Student: The target is a DUF3088 domain-containing protein from Sphingopyxis: MCMQPMLYLLKPADEDPPVVCPESALVEGLLVYYPAILDAVGVKRIGFARPRPDLVAALGEAYQGAPVLHFPKGAETPADAEATPEGERFLAGPDAIASYFASLGLAGRLAS

The starting antibody Fv, with VH and VL each numbered sequentially, is: VH: EVQLQQSGPELVRPGASMKISCKASGYIFIFYYMNWVKQSHGKNLEWIGLIYPFDGDTSYNQKFKGKATLTVDKSSSTAYMELLSLTSEDSAVYYCARDKGPDQPFPRLYYWGQGTTLTVSS VL: QAVVTQESALTTSPGETVTLTCRSSTGAVTTLNGANWVQEKPDHLFTGLIGGTSNRVPGVPARFSGSLIGDKAALTITGAQTEDEAIYFCALYIDEQLVFGGGTKLTVL

Structure prediction before any mutation:
């Protein structure tokens, strides 16, 4: 059984008024436009404030940025995927994540 | 394709100020830090600071506080650096360089402007 | 003040493997320093090659690789080509600041 990549997105901050991560919001919009993405990746919506326990567990304490797409060990990854010192592979930010989905035929490309 | 197009070379007098522009294309301008870098004597590079175009938040190298002011015009996807109270020591080539987004760790200086030569002479 | 140190000049030949290094005055370079390597060609043409220690910028030839070797960041060019003649800068993230090395002039003869 192959584990899917995990997409981490930030929930709005619990403030008054709420603060939204615009990069995570863009990727959420792609999930709305292209729901087939959800068949290819898991999604975790995590708290805005640090620490972010799920990212610490997945990528390590120094790698708590979102949005991020984390690939399971042994998975084929795109050429522009980054790596943690422990060898965890990931794509960071909306442009890299969107390009990956487009390369799989799951989404359109972001307008530039 | 990510491109950063900077304004042309400038010759200015001491004591003046001047503004260098960096027009971005090929990516979502507001999501990535824009860094500015000074190259002296054709080799030495110094980091000046960065700006997050989404909200205009800045961070400066202490050496350049009071010398440089970073701004953006989101509608034209253009970053600006203003240099104040120019002296001959400000003569250099200045670059903009696109970085990561603010929520990501570690710099990613993948894309650079072509440079703007500033000559300060009397 | 942190100082980042590189070889001032190196000479290689087409087809050879050459390694450029990047040292920090504050201690061993680790992945937390997020080493970047950038190439400067005439006239003032800067191109990013490597970020995050080892991650190649899309479109950069595979002969360029980044790593940590001992206490230093390293850029290795495997099978150098004449168009690789350039100045190579590293940049390290140290104490919330970007710090550039002095640059290595690589000559390919």
């Amino acid at each position: 059984m192959c584990m899917q990549p995990m997409l981490y997105l930030l929930k709005p901050a619990d403030e008054d008024p709420p603060v939204v991560c615009p990069e995570s919001a863009l990727v959420e919009g792609l999930l709305v436009y292209y729901p087939a993405i959800l068949d290819a990746v898991g999604v975790k919506r995590i708290g805005f404030a640090r620490p972010r326990p799920d990212l610490v567990a997945a990528l390590g304490e120094a790698y708590q940025g979102a949005p991020v797409l984390h690939f399971p060990k042994g998975a084929e990854t795109p050429a522009d995927a980054e790596a943690t010192p422990e060898g965890e592979r990931f794509l960071a930010g909306p442009d890299a994540i969107a390009s990956y989905f487009a390369s799989l035929g799951l989404a359109g490309r972001l307008a530039s | 394709e990510v491109q950063l197009q900077q304004s042309g070379p400038e010759l200015v007098r001491p004591g003046a100020s001047m503004k260098i522009s960096c027009k971005a294309s090929g990516y979502i301008f507001i999501f990535y830090y824009m860094n500015w870098v000074k190259q002296s004597h054709g080799k030495n590079l110094e980091w000046i600071g960065l700006i997050y175009p989404f909200d205009g938040d800045t961070s400066y190298n202490q050496k350049f506080k009071g010398k440089a002011t970073l701004t953006v015009d989101k509608s034209s996807s253009t970053a600006y650096m203003e240099l104040l109270s120019l002296t001959s020591e400000d003569s250099a080539v200045y670059y903009c360089a696109r970085d990561k987004g603010p929520d990501q760790p570690f710099p990613r200086l993948y894309y650079w402007g072509q440079g703007t030569t500033l000559t300060v002479s009397s | 003040q942190a100082v980042v140190t590189q070889e001032s000049a190196l000479t290689t030949s087409p087809g050879e493997t050459v390694t450029l290094t990047c040292r920090s005055s504050t201690g061993a370079v680790t992945t937390l320093n997020g080493a970047n390597w950038v190439q400067e060609k005439p006239d003032h043409l800067f191109t990013g090659l490597i970020g995050g220690t080892s991650n190649r910028v899309p479109g950069v030839p595979a002969r360029f690789s980044g790593s940590l070797i001992g206490d230093k960041a390293a850029l290795t060019i495997t099978g150098a080509q004449t168009e690789d003649e350039a100045i190579y800068f590293c940049a390290l993230y140290i104490d919330e600041q970007l710090v550039f090395g002095g640059g290595t002039k690589l000559t390919v003869l």

Tutor: Every structure and binding effect we discuss is computed, not measured.

Student: What happens on changing VH tyrosine 27 to arginine?

Tutor: Tyr27, in CDR-H1, only grazes the target's Asp95. The candidate is predicted to weaken binding sharply and yields no reliable pose. So faint a contact hardly explains that; perhaps the ring supports the loop's shape.

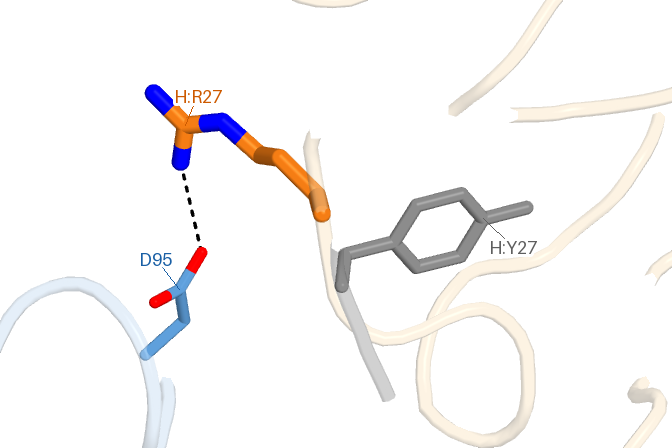
VH tyrosine 27 to arginine near target Asp95, with the old side chain gray, the new one orange and target residues blue. Dashes in these pictures mark polar contacts in a single prediction; only those that persist from model to model count as bonds in the text.

Student: And VH proline 105 to glycine?

Tutor: Pro105, in CDR-H3, rests against the target's Tyr63. Glycine comes out behind in the prediction, with no dependable pose. It offers the target no side chain and may loosen the loop.

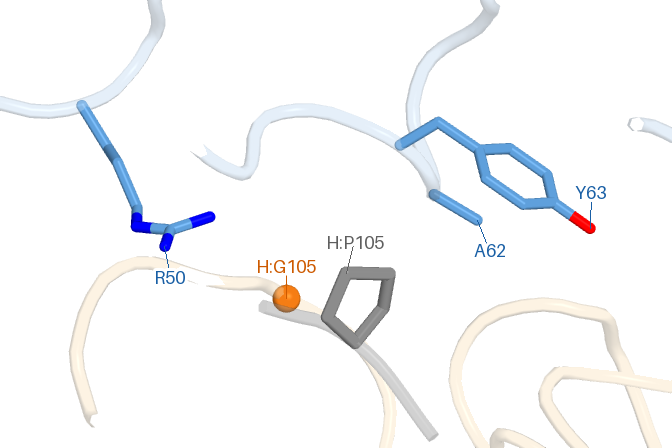
VH proline 105 to glycine, with target Arg50, Ala62 and Tyr63.

Student: Suppose VH takes tyrosine 27 to valine, tyrosine 32 to tryptophan and aspartate 103 to lysine together.

Tutor: Tyr27 brushes the target's Asp95, and Tyr32 hydrogen-bonds to it. Asp103 forms salt bridges with target Arg50 and Arg52. This candidate is a far poorer predicted binder, and its placement is uncertain. Reversing the charge beside those arginines is a plausible cause, but no change is isolated.

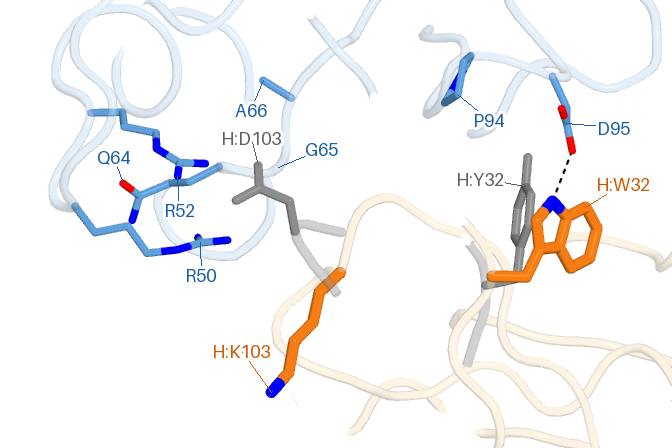
VH aspartate 103 to lysine and tyrosine 32 to tryptophan, with target Arg50, Arg52 and Asp95.

Student: What about VL serine 54 to valine?

Tutor: Ser54, in CDR-L2, has no lasting contact with the target. Valine is strongly favored by the calculation, and this candidate becomes the incumbent. Val54 lightly meets target Ala83, Thr84 and Pro85, while VL Leu32 gains contact with target Ala62 and VL Asn55 with Ala83. A small nonpolar group probably suits this patch and helps seat VL, though its own contacts seem slight for such a gain.

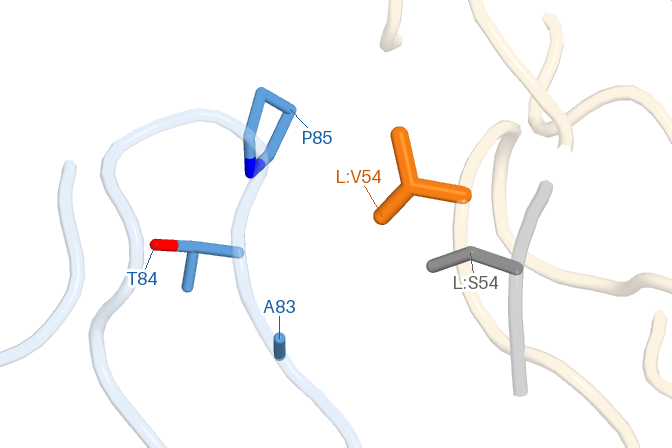
VL serine 54 to valine, with target Ala83, Thr84 and Pro85.

Student: With Val54 in place, how does VL leucine 32 to phenylalanine fare?

Tutor: Leu32, in CDR-L1, lies against the target's Ala62. The change is predicted to strengthen binding and is carried forward. Phe32 covers both Glu61 and Ala62, and VL Thr31 now meets target Ala62 and Tyr63. The broader ring likely covers this loop better, although VH Phe31 loses touch with target Pro22 and Glu23.

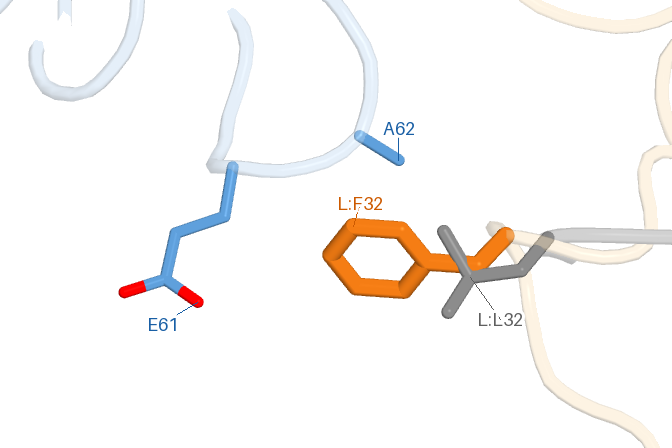
VL leucine 32 to phenylalanine, with target Glu61 and Ala62.

Student: What does VH isoleucine 28 to asparagine do?

Tutor: Ile28, in CDR-H1, contacts the target's Asp95, Leu110 and Ser112, and its backbone hydrogen-bonds to Asp95. The candidate scores far below the incumbent. Asn28 bonds to the backbone of Leu110 and Ala111 but lets go of Asp95, and VH Asp103 loses its salt bridges to target Arg50 and Arg52. In this setting, the new bonds may come with a costly shift of the whole binder.

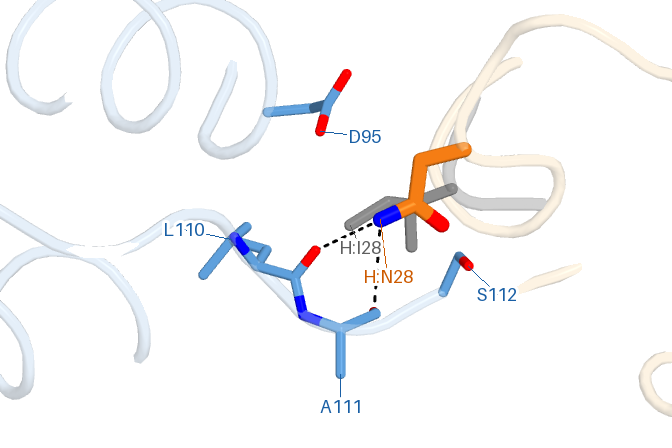
VH isoleucine 28 to asparagine, with target Asp95, Leu110, Ala111 and Ser112.

Student: And VH isoleucine 28 to glutamine?

Tutor: That replaces the same isoleucine, lying between target Asp95 and the chain's end. It is heavily disfavored by the calculation, and no trustworthy pose emerges. The longer, flexible amide may fit poorly, but there are no contacts to check this against.

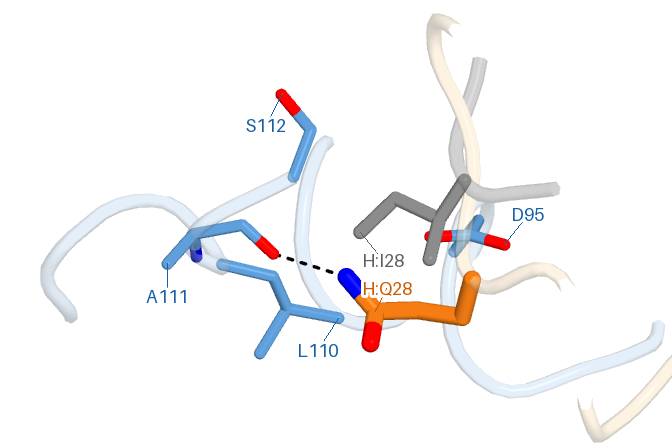
VH isoleucine 28 to glutamine, with target Asp95, Leu110, Ala111 and Ser112.

Student: How about VH phenylalanine 54 to tyrosine?

Tutor: Phe54, in CDR-H2, leans on the target's Pro22. Tyrosine makes a poorer predicted binder. It keeps that contact, so the contacts leave the drop unexplained; possibly the hydroxyl sheds water without finding a partner.

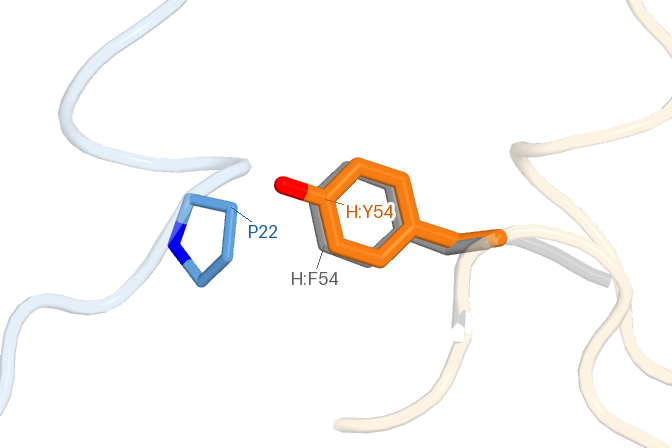
VH phenylalanine 54 to tyrosine, with target Pro22.

Student: What of VH proline 105 to glutamate?

Tutor: In the incumbent, Pro105 touches the target's Ala62 and Tyr63. The candidate comes out about level in the prediction, so the incumbent stays. Glu105 forms a salt bridge with target Arg50 and bonds to the backbone of Gln64, but VH Gln104 loses its hold on target Gly65, Pro67 and Ala92. These seem to cancel. Proline is evidently replaceable, so glycine may have suffered from having no side chain.

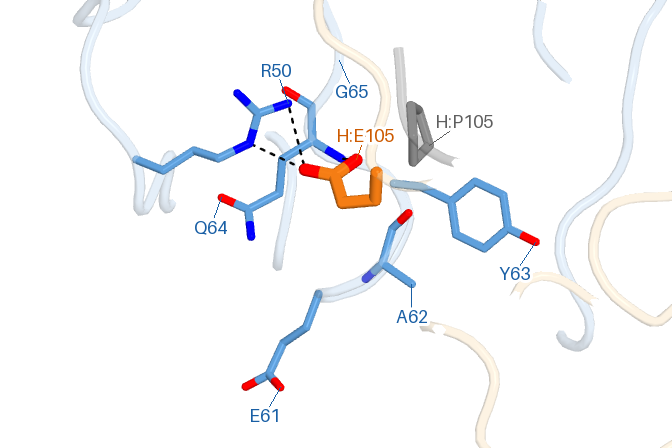
VH proline 105 to glutamate, with target Arg50, Ala62, Tyr63 and Gln64.

Student: And VH tyrosine 110 to asparagine?

Tutor: Tyr110, in CDR-H3, hydrogen-bonds to the target's Glu82. This change is predicted to weaken binding. Asn110 makes no persistent contact, and VH Arg108 also lies less closely against Glu82. Asparagine is probably too short to reach.

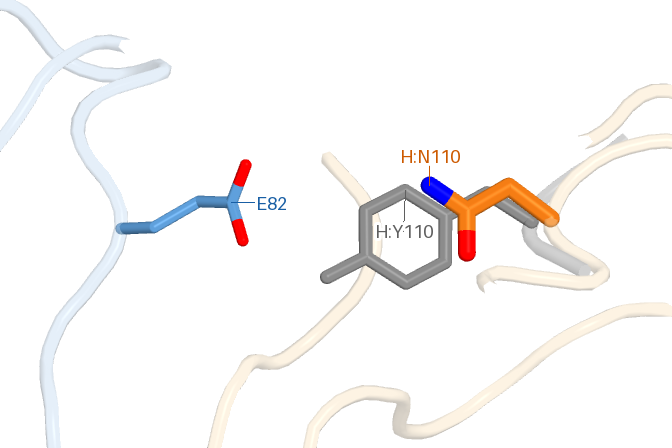
VH tyrosine 110 to asparagine, with target Glu82.

Student: What if VH combines isoleucine 28 to leucine, phenylalanine 54 to asparagine and aspartate 103 to lysine?

Tutor: On the target, Ile28 holds Asp95, Phe54 covers Pro22, and Asp103 pairs with Arg50 and Arg52. The candidate falls far behind in the prediction. Leu28 keeps its neighbors but lacks the backbone bond to Asp95, Asn54 only skims Pro22 and Glu23, and Lys103 pairs with target Glu23 instead of the arginines. That new salt bridge apparently cannot offset the losses, though the blame cannot be divided.

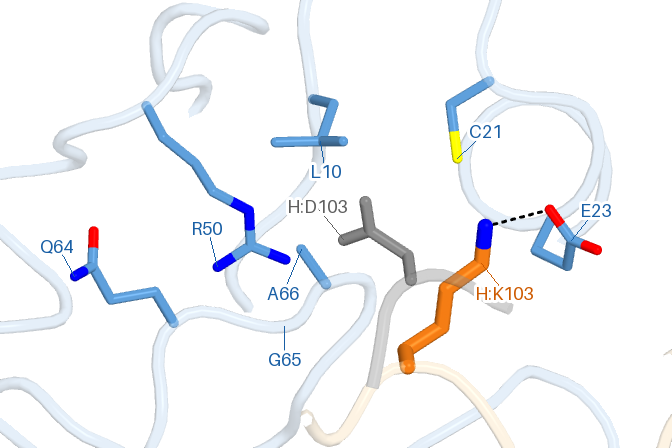
VH aspartate 103 to lysine, with target Glu23, Arg50, Gly65 and Ala66.

Student: How about VH isoleucine 28 to asparagine, VH proline 105 to glutamate and VL threonine 31 to glutamate together?

Tutor: On the target, Ile28 contacts Asp95, Leu110 and Ser112; Pro105 meets Ala62 and Tyr63; and Thr31 touches Ala62, Tyr63 and Pro85. The combination is a better predicted binder and becomes the incumbent. Here Asn28 keeps the backbone bond to Asp95 while also bonding to the backbone of Ala111. Glu105 pairs with Arg50, and VH Lys100 gains a salt bridge to target Glu82. Glu31 touches Ala62 but sits near the like charge of target Glu86.

Alone, Asn28 is strongly disfavored and Glu105 neutral, while Glu31 is never tested separately. The changes may depend on one another, and none can take the credit.

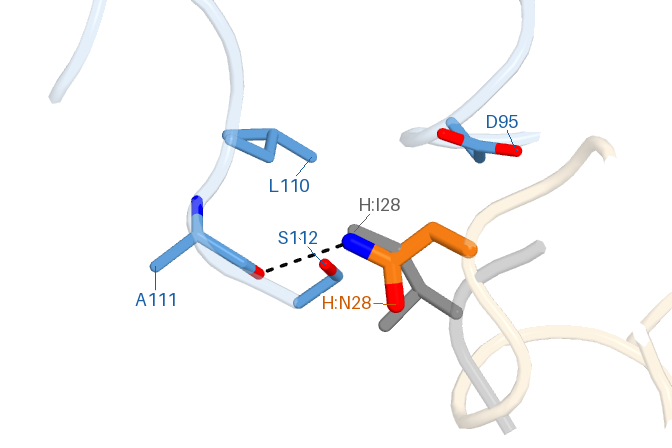
VH isoleucine 28 to asparagine, with target Asp95, Leu110, Ala111 and Ser112.

Student: From there, what about VH asparagine 28 to leucine?

Tutor: Asn28 links the target's Asp95 and Ala111 and touches Ser112. Leucine scores well below the incumbent. It retains Asp95 and meets Leu110, but the Ala111 bond disappears, as does the bond from VH Tyr52 to target Glu23. This arrangement seems to rely on the short amide, which leucine resembles in shape but cannot replace in hydrogen bonding.

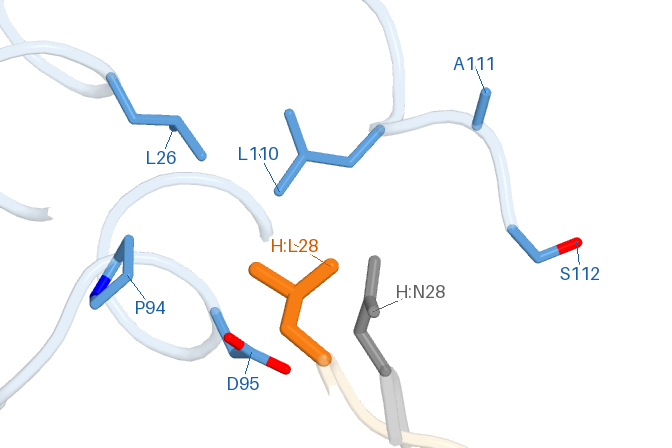
VH asparagine 28 to leucine, with target Asp95, Leu110, Ala111 and Ser112.

Student: And VL phenylalanine 32 to tyrosine?

Tutor: Phe32 lies across the target's Glu61 and Ala62. Tyrosine is disfavored by the calculation. It keeps those contacts and adds a hydrogen bond to Glu61, but VH Lys100 loses its salt bridge to target Glu82. The added bond may be worth less than the rearrangement costs.

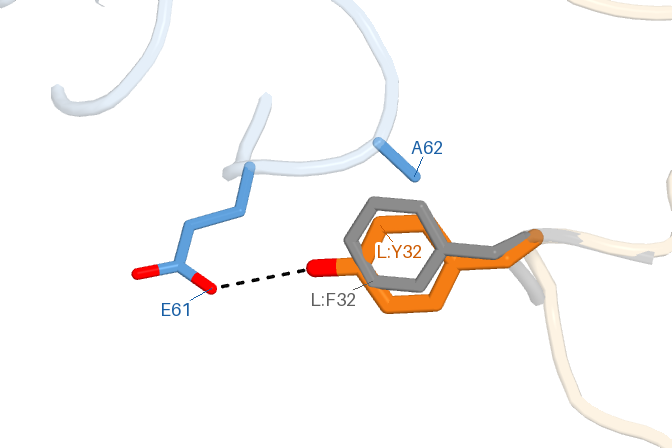
VL phenylalanine 32 to tyrosine, with target Glu61 and Ala62.

Student: What happens with VH tyrosine 32 to serine?

Tutor: Tyr32 presses against the target's Asp95 and hydrogen-bonds to it. Serine is predicted to weaken binding greatly. It has no stable contact, and VH Phe31 also leaves Asp95. The ring probably matters both as a contact surface and for holding the hydroxyl within reach.

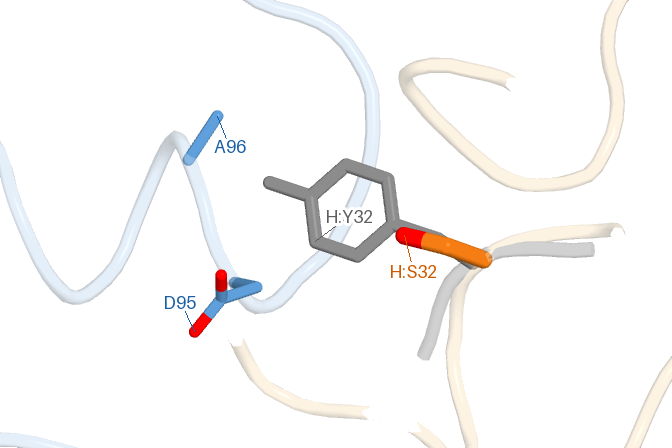
VH tyrosine 32 to serine, with target Asp95 and Ala96.

Student: And VL phenylalanine 32 to glycine?

Tutor: This removes the ring covering target Glu61 and Ala62. The candidate comes out behind in the prediction. Gly32 makes no sustained contact, and the salt bridge from VH Lys100 to target Glu82 again disappears. The ring likely helps position the binder.

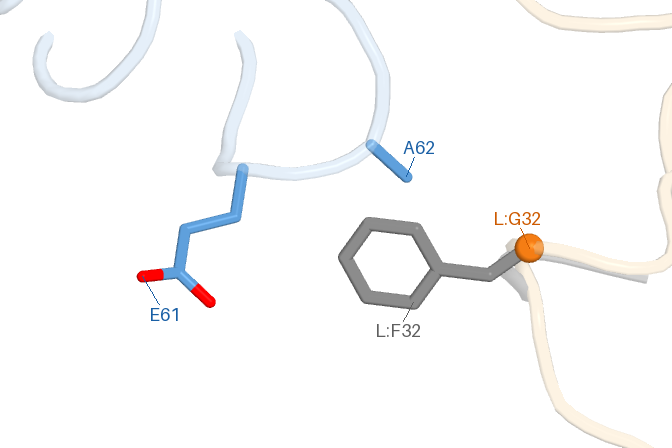
VL phenylalanine 32 to glycine, with target Glu61 and Ala62.

Student: Which design stands best overall?

Tutor: The one carrying VH Asn28 and Glu105 with VL Glu31, Phe32 and Val54. It is a far better predicted binder than the start, with a confidently modelled interface: VH: EVQLQQSGPELVRPGASMKISCKASGYNFIFYYMNWVKQSHGKNLEWIGLIYPFDGDTSYNQKFKGKATLTVDKSSSTAYMELLSLTSEDSAVYYCARDKGPDQEFPRLYYWGQGTTLTVSS VL: QAVVTQESALTTSPGETVTLTCRSSTGAVTEFNGANWVQEKPDHLFTGLIGGTVNRVPGVPARFSGSLIGDKAALTITGAQTEDEAIYFCALYIDEQLVFGGGTKLTVL

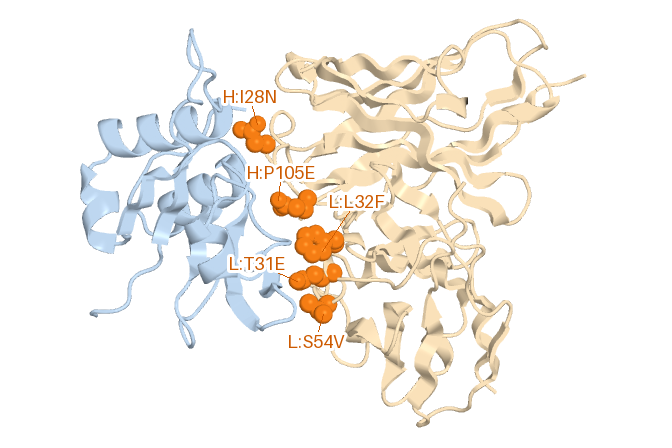
The final complex, with the target pale blue, the binder pale orange and side chains that differ from the start as orange spheres.

Student: So what does this target want from a binder?

Tutor: The predictions favor tyrosine at VH 32 against target Asp95, and an acid at VH 103 facing Arg50 and Arg52, where VH Glu105 can join in. Target Glu82 is met by VH Lys100, Arg108 and Tyr110, along with VL Asn55. Nonpolar side chains suit other sites: phenylalanine at VH 54 on Pro22, phenylalanine at VL 32 on Glu61 and Ala62, and valine at VL 54 by Pro85. VH 28 depends on context, with asparagine favored only in the company of VH Glu105 and VL Glu31.

The predictions argue against adding hydroxyls to those phenylalanines, shrinking VH Tyr32, VH Tyr110 or VL Phe32, and placing arginine at VH 27 or glycine at VH 105. Lysine at VH 103 is suspect too, though seen only in combinations. A new hydrogen bond or salt bridge is best weighed against what the rest of the interface gives up.